The target is the ribonuclease P protein component from an unclassified member of the candidate division Zixibacteria.

Target sequence: MKDESLPKLLILKSKKEFEEVFEKGSRKSSGNLTIYCYTSNQPGIKFGFLADKRIKKSVSRNKLKRWLREIVRKNKEKFSSGQKTIFFAKKEALDKTYWDLYADFEKLFE

Starting minibinder: HLTVEIRKESDTRYSFVVDDDGEIERVVADASSSTAALNAVNGFLYKYLFRKGPGLPMESDEFQSLLVEVVDAGDSVAAQLAEIDQ

Predicted complex (target, then binder):
Amino acid sequence: MKDESLPKLLILKSKKEFEEVFEKGSRKSSGNLTIYCYTSNQPGIKFGFLADKRIKKSVSRNKLKRWLREIVRKNKEKFSSGQKTIFFAKKEALDKTYWDLYADFEKLFE
Amino acid sequence: HLTVEIRKESDTRYSFVVDDDGEIERVVADASSSTAALNAVNGFLYKYLFRKGPGLPMESDEFQSLLVEVVDAGDSVAAQLAEIDQ
């Protein structure tokens, strides 16, 4: 457990929560990341983290998700109340660095 | 294997064809921009995904394989729309 982790209340958990964002949200993509963002009338911010299943090793997928969680935690001020955002690490992210993902994040949130 | 081809029919209308291993569905969307058209395709594809796997856990290999195909199809449509806008 890391002190740097996002609080669990800010994490999308259920299949239905993911379905809402995927189906109703807008999609943006850059290099190694795709995001889906839906703004609801419910207060608060929520985040979901997924990695491309074609990245075969679970340790690699979990690393990418941990990096994305850290990037989001350090940038929570870029999100407005009601926003639900899914971060999908694309298969191209496998051999990239944390800073490569951070650059993609910055492009998507310009 | 899931593929989508999109065409701009008019300033306010797009059509797209979803082909899932020969199962063809043709959809018409009222959209005034490439962004709106992409959102319409995205909504259709994810509704399709969640209906195809209603009993599948999200973490399952089956659901995740379907998800990858839908994500890839969305990337393809975004690229097609960028070509249309040129």
């Amino acid at each position: 457990m890391k002190d740097e982790s996002l609080p669990k209340l800010l994490i999308l958990k259920s299949k239905k929560e993911f379905e809402e964002v995927f189906e109703k949200g807008s999609r943006k993509s850059s290099g190694n990341l795709t995001i889906y963002c839906y703004t609801s009338n419910q207060p608060g911010i929520k985040f979901g983290f997924l990695a491309d299943k074609r990245i075969k090793k679970s340790v690699s997928r979990n690393k990418l998700k941990r990096w994305l969680r850290e990037i989001v935690r350090k940038n929570k001020e870029k999100f407005s109340s009601g926003q639900k955002t899914i971060f999908f690490a694309k298969k191209e992210a496998l051999d990239k660095t944390y800073w490569d993902l951070y650059a993609d994040f910055e492009k998507l949130f310009e | 294997h899931l593929t989508v081809e999109i065409r701009k029919e008019s300033d306010t209308r797009y059509s797209f064809v979803v082909d899932d291993d020969g199962e063809i569905e043709r959809v018409v969307a009222d959209a005034s921009s490439s962004t709106a058209a992409l959102n319409a395709v995205n909504g259709f594809l994810y509704k399709y995904l969640f209906r195809k796997g209603p009993g599948l856990p999200m973490e399952s290999d089956e659901f995740q394989s379907l998800l990858v195909e839908v994500v890839d199809a969305g990337d393809s449509v975004a690229a097609q729309l960028a070509e249309i806008d040129q």

Everything said here about structure and binding comes from computer predictions, not from measurements.

## Mutant 1: P54E

We begin with P54E in a loop of the binder, and the modelled interaction gets much stronger. The proline only grazes the target's K15, and so does the glutamate, so the contacts don't explain the gain. A negative charge near that lysine might help, as might a loop freed from proline's rigid ring. This mutant becomes the parent, the design on which we build.

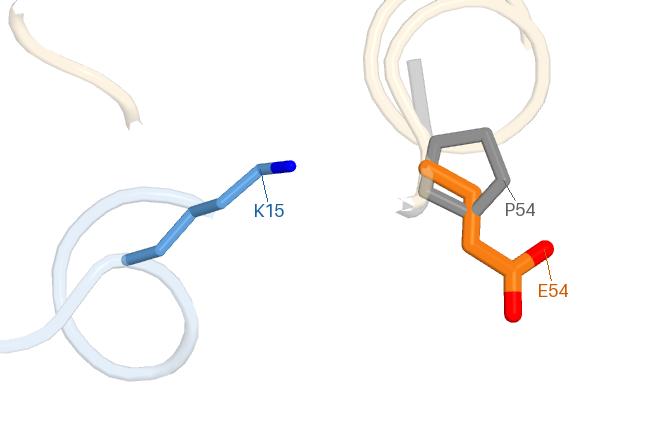
P54E beside the target's K15, with the old side chain in gray, the new one in orange and target residues in blue. Dashes in these pictures mark polar contacts in a single prediction; only those that persist from model to model count as bonds in the text.

## Mutant 2: T12D+Y46M+M58F

Next comes T12D+Y46M+M58F, which comes out ahead in the prediction. Binder position 12 makes no lasting contact with either side chain. In the first helix, M46 lies against the target's F22, E23 and Y36 as the tyrosine did, though without the hydrogen bond to Y36. In the loop, F58 keeps methionine's contacts with the target's K15, F18 and L50 and also reaches F22.

An aromatic ring plausibly fills this largely hydrophobic patch better, but we cannot divide the credit among replacements made together. All three go into the new parent.

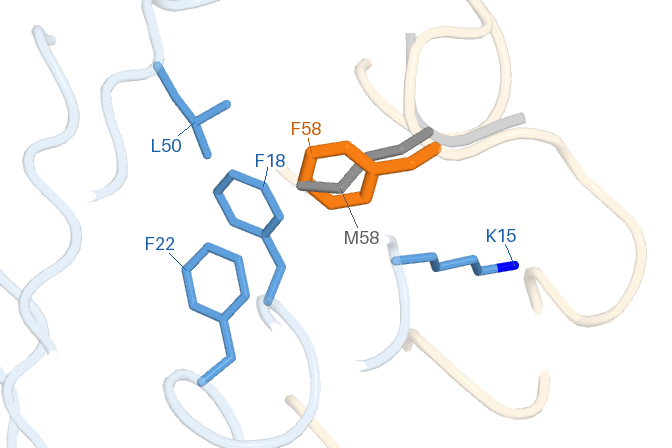
M58F with the target's K15, F18, F22 and L50.

## Mutant 3: N39H+V68E+D72Q

With N39H+V68E+D72Q, the design ranks lower than the parent. H39 trades contact with the target's S26 for a hydrogen bond to the backbone of E23. In the second helix, E68 forms a salt bridge with the target's K65, while Q72 loses the one aspartate made with R54.

The binder also settles differently, and its N42 loses hydrogen bonds to the backbone of the target's F22 and G25. The new polar contacts apparently don't repay those losses, and we keep the parent.

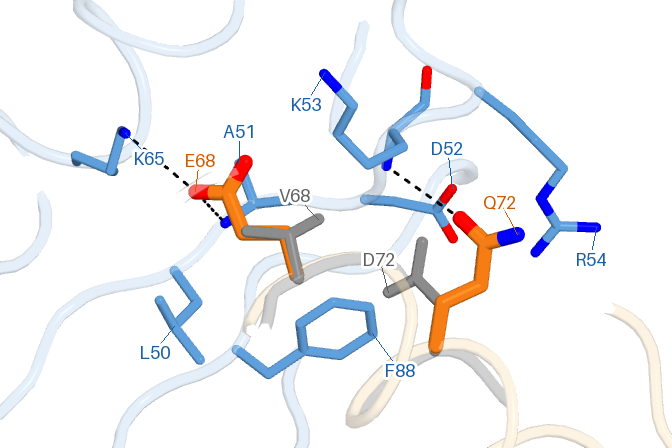
V68E and D72Q near the target's L50, A51, D52, K53, R54, K65 and F88, with the old binder overlaid on the new pose.

## Mutant 4: F50R

Now take F50R, which is expected to be a far weaker binder. The phenylalanine, in the first helix, rests against the target's K15, E19 and F22. Arginine instead makes salt bridges with E19 and E23, and the binder moves, giving up contacts at its L38, N39 and N42. Salt bridges exposed to water often yield little, and here they seem a poor exchange for a ring against F22. The parent stays.

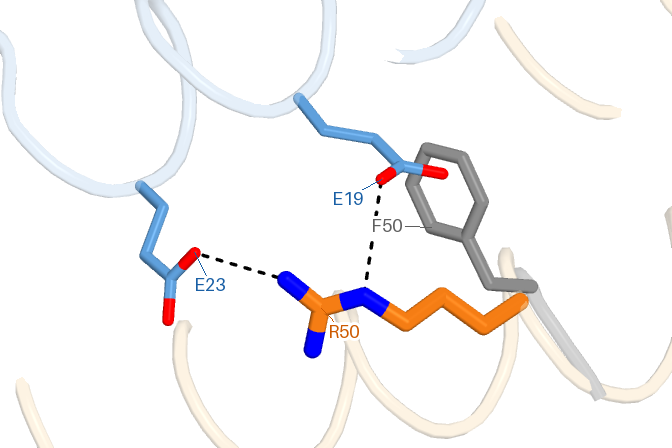
F50R with the target's E19 and E23, the old binder superimposed on the new pose.

## Mutant 5: D30N

D30N leaves the predicted interaction essentially unchanged. This position lies in the binder's third strand, and neither aspartate nor asparagine holds a contact with the target, so the charge appears to matter little. We do not carry it forward.

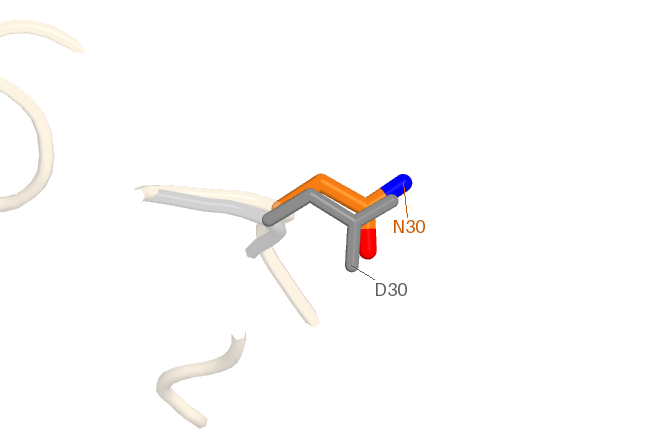
D30N, with no target residue near enough to be drawn.

## Mutant 6: F63I+G74M+D75L

In the second helix we try F63I+G74M+D75L, and the modelled interaction gets much weaker. I63 hardly reaches the target's K15, which the phenylalanine leaned on. The parent's G74 makes a backbone hydrogen bond to the target's R27, and its D75 forms salt bridges with R27 and K90 and a hydrogen bond with S29.

In the mutant the binder is displaced, with M74 against the target's F22 and Y36, and L75 against F88. Hydrophobic contact has replaced a polar network, probably at a cost, although no single replacement can be blamed. All three are dropped.

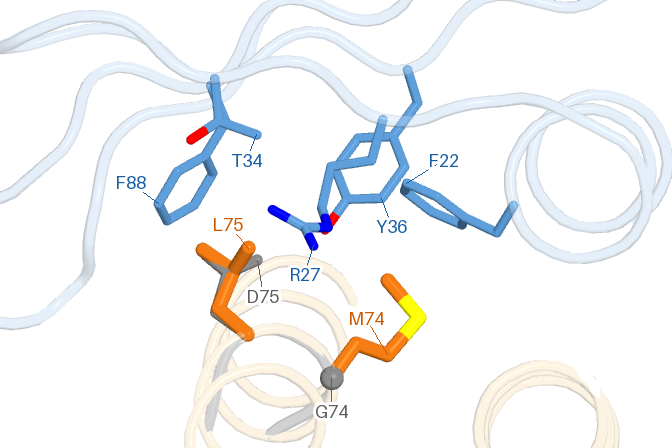
D75L and G74M among the target's F22, R27, T34, Y36 and F88, with the old binder overlaid on the new pose.

## Mutant 7: V68R

On its own, V68R comes out far behind in the prediction. Like valine, the arginine touches the target's D52 and R54, but it brings a positive charge close to R54 and makes no salt bridge with D52. The binder's N39 and N42 also lose contact with the target's S26 and Y36, respectively. A small, neutral side chain may sit more easily between these opposite charges. Valine stays.

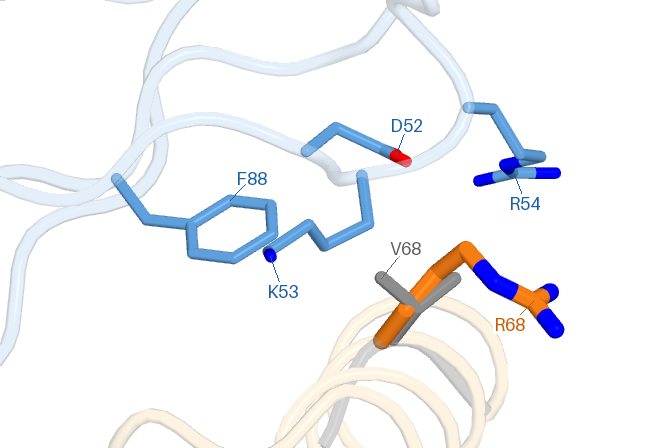
V68R with the target's D52, K53, R54 and F88.

## Mutant 8: V68N+V71Y+D72Y

The combination V68N+V71Y+D72Y ranks far lower. The prediction cannot place this binder reliably, so we have no new contacts to read. In the parent, V68 touches the target's D52 and R54, V71 rests on F88, and D72 pairs with R54. The tyrosines may crowd this face of the helix, and the salt bridge can no longer form, but these are only possible causes. We return to the parent.

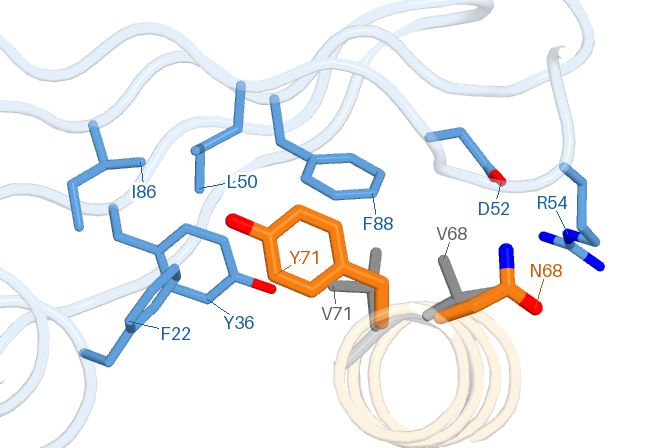
V71Y and V68N near the target's F22, Y36, L50, D52, R54, I86 and F88, with the mutant superimposed on the parent's pose.

## Mutant 9: F58Y

F58Y adds just a hydroxyl group, and the result is expected to be a much weaker binder. No trustworthy binding arrangement emerges. The parent's ring nestles among the target's K15, F18, F22 and L50, so we might infer that this site has no room, or no hydrogen-bonding partner, for a polar tip. Phenylalanine is retained.

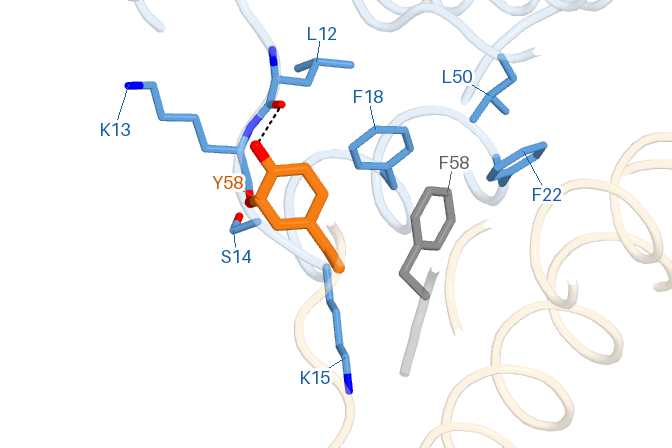
F58Y with the target's L12, K13, S14, K15, F18, F22 and L50.

## Mutant 10: N42H+M46R+G74D

For N42H+M46R+G74D, the modelled interaction gets far weaker. The parent's N42 hydrogen-bonds to the backbone of the target's F22 and G25 and touches R27 and Y36, whereas histidine holds none of these contacts. R46 keeps the target's E23 but loses F22 and Y36. D74 only brushes the target's R27 and Y36, without glycine's backbone hydrogen bond.

The binder changes position, and even its F58 parts from F22. Several anchors go at once, so we can't say which matters most. The parent stands.

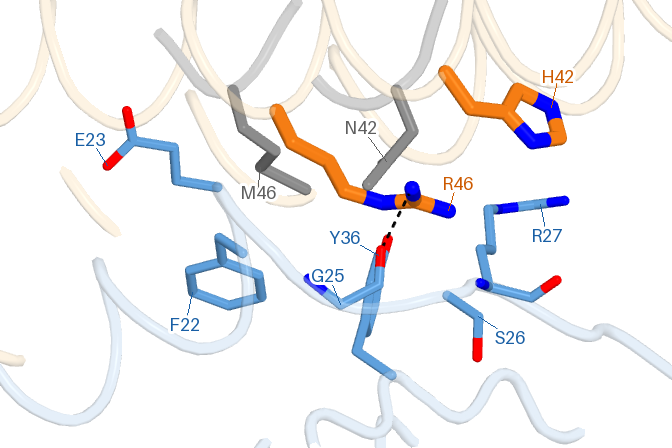
M46R and N42H with the target's F22, E23, G25, S26, R27 and Y36.

## Mutant 11: N42Y

Here is N42Y alone, and it falls well behind in the prediction. Tyrosine touches the target's R27 and hydrogen-bonds to it, but loses the bonds to the target's backbone and the contact with Y36. The binder's nearby L38 and N39 lose contacts too. Asparagine's compact amide seems to fit this spot in a way that a ring does not, which agrees with what we saw for histidine. We keep N42.

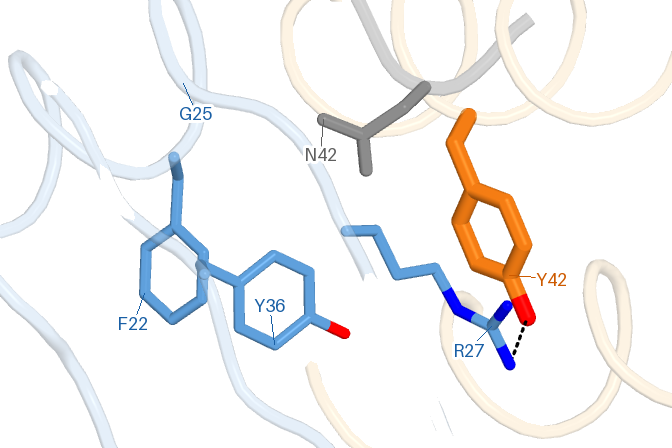
N42Y with the target's F22, G25, R27 and Y36.

## Mutant 12: Y48R

With Y48R, in the first helix, the design ranks higher in the prediction. Neither side chain makes a persistent contact with the target. Elsewhere, the binder's N39 gains a hydrogen bond to the backbone of the target's R27, while N42 loses its bond to G25. That exchange doesn't clearly account for the gain, which may be an indirect effect on how the helix sits. This mutant is our new parent.

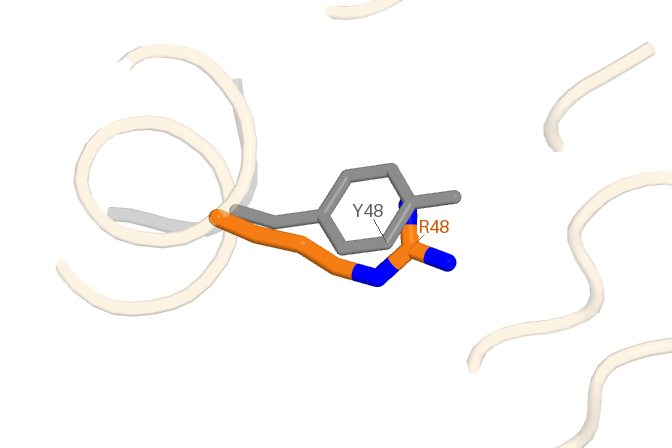
Y48R, with no target residue close enough to appear.

## Mutant 13: D75N

Turning to D75N, we get what is expected to be a far weaker binder. Asparagine has nearly the shape of aspartate and still hydrogen-bonds to the target's R27 and S29, but the salt bridges with R27 and K90 are gone. This points to the negative charge itself, which the earlier leucine also lacked. Notice that the same replacement made no real difference at binder position 30, away from the target. D75 stays.

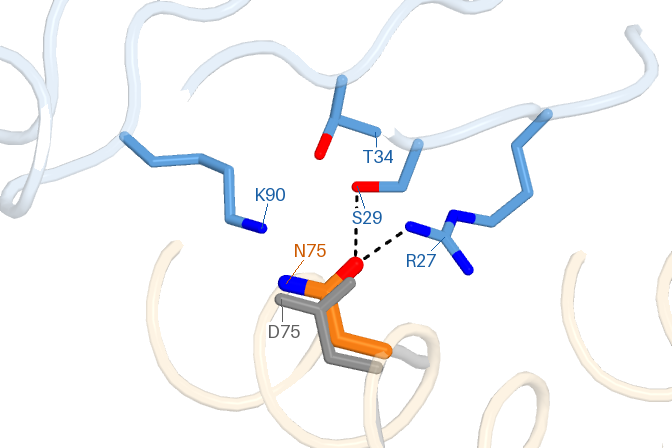
D75N with the target's R27, S29, T34 and K90.

## Mutant 14: G53A+V68D+G74L

The modelled interaction gets much weaker with G53A+V68D+G74L. The binder's A53 preserves the backbone hydrogen bond to the target's K15. D68 bonds to the backbone of the target's K53, but puts a negative charge beside D52. L74 touches the target's R27 without glycine's backbone hydrogen bond, and the binder's L38 and N39 lose their contacts. Repulsion at 68 and bulk at 74 are both plausible causes, and we adopt none of these replacements.

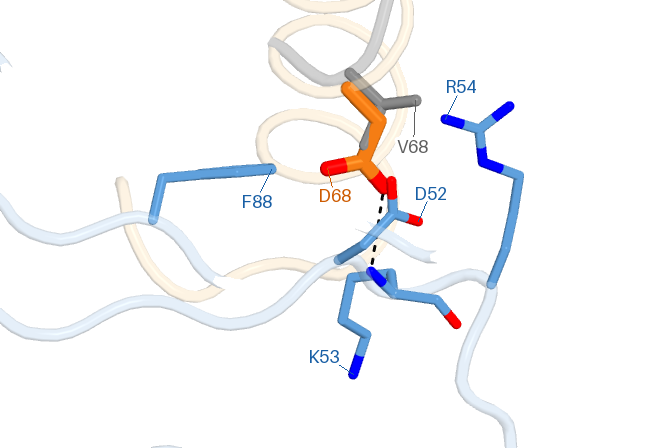
V68D with the target's D52, K53, R54 and F88.

## Mutant 15: F50W+F58Q+L67F

F50W+F58Q+L67F ranks far below the parent. W50 keeps phenylalanine's contacts and adds a hydrogen bond to the target's E23, and F67 lies against the target's F22 and F88 as leucine did. Q58, however, retains only K15, losing the target's F18, F22 and L50, and the binder's G53 no longer bonds to K15.

Given the tyrosine result, a polar group at 58 is the natural suspect, though the larger side chains at 50 and 67 may contribute. The parent is unchanged.

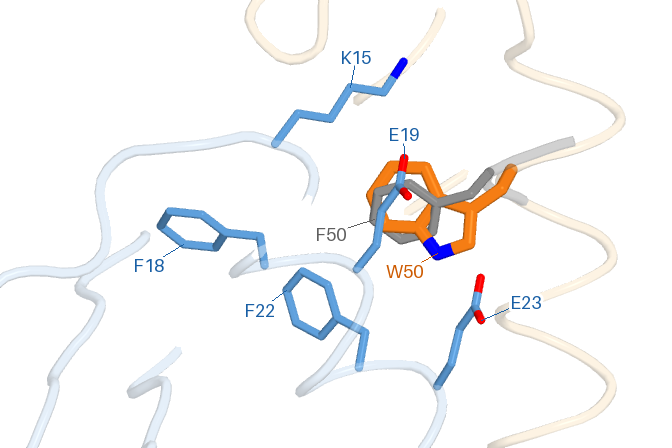
F50W with the target's K15, F18, E19, F22 and E23.

## Mutant 16: N39Q+G43N+K47R

Along the first helix, N39Q+G43N+K47R comes out about level in the prediction. Q39 still touches the target's S26 but loses the hydrogen bond to the backbone of R27. N43 gains one to the backbone of the target's E23, which glycine scarcely reached, and R47 lies against E23 as lysine did. The gain and loss may cancel, and we stay with the parent.

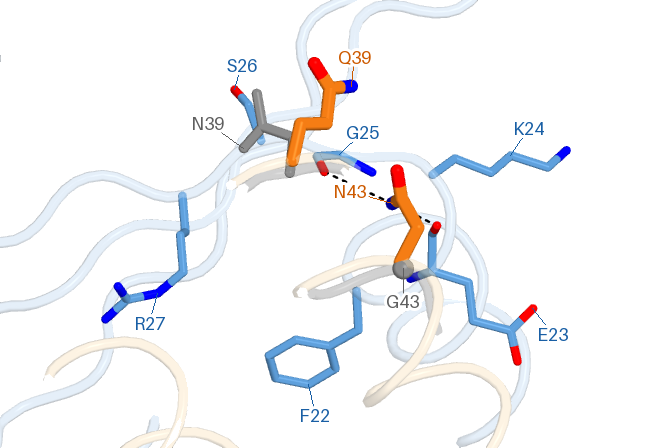
N39Q and G43N with the target's F22, E23, K24, G25, S26 and R27.

So the best design overall is mutant 12, carrying T12D+Y46M+Y48R+P54E+M58F. Its interface is predicted with confidence, and it is expected to be a much stronger binder than the starting design.

Final sequence: HLTVEIRKESDDRYSFVVDDDGEIERVVADASSSTAALNAVNGFLMKRLFRKGEGLPFESDEFQSLLVEVVDAGDSVAAQLAEIDQ

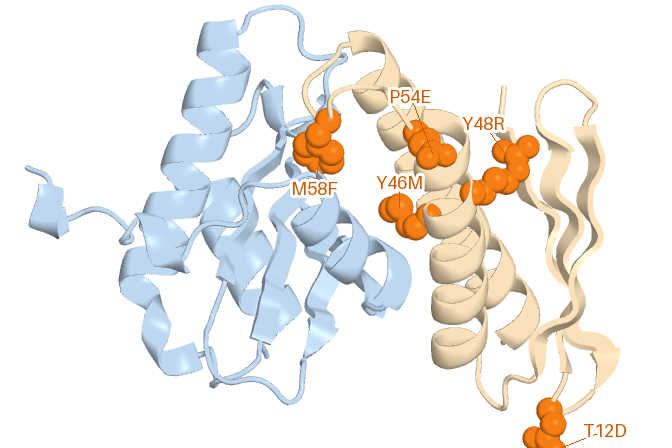
The final complex, with the target in pale blue, the binder in pale orange and side chains that differ from the start as orange spheres.

What, then, does this target want from a binder? The predictions favor nonpolar side chains over its F18, F22, Y36, L50 and F88, supplied by the binder's M46, F50, F58, L67 and V71. Phenylalanine suits positions 50 and 58, while arginine at 50 and even an added hydroxyl at 58 fare badly.

Around that core, they favor specific polar partners: asparagine at binder position 42 for the target's backbone at F22, and a negative charge at 75 for R27 and K90. The binder's D61 and D72 pair with the target's K53 and R54, and its backbone at G53 and L56 holds K15, though these contacts are never tested alone. Valine at 68 and glycine at 74 look worth keeping, with the caveat that glycine is only replaced alongside other changes.

They also favor glutamate at binder position 54 and arginine at 48, for reasons the contacts leave open. The thing to avoid, in these models, is gaining a new salt bridge or hydrogen bond at the expense of the hydrophobic core or the polar anchors around it.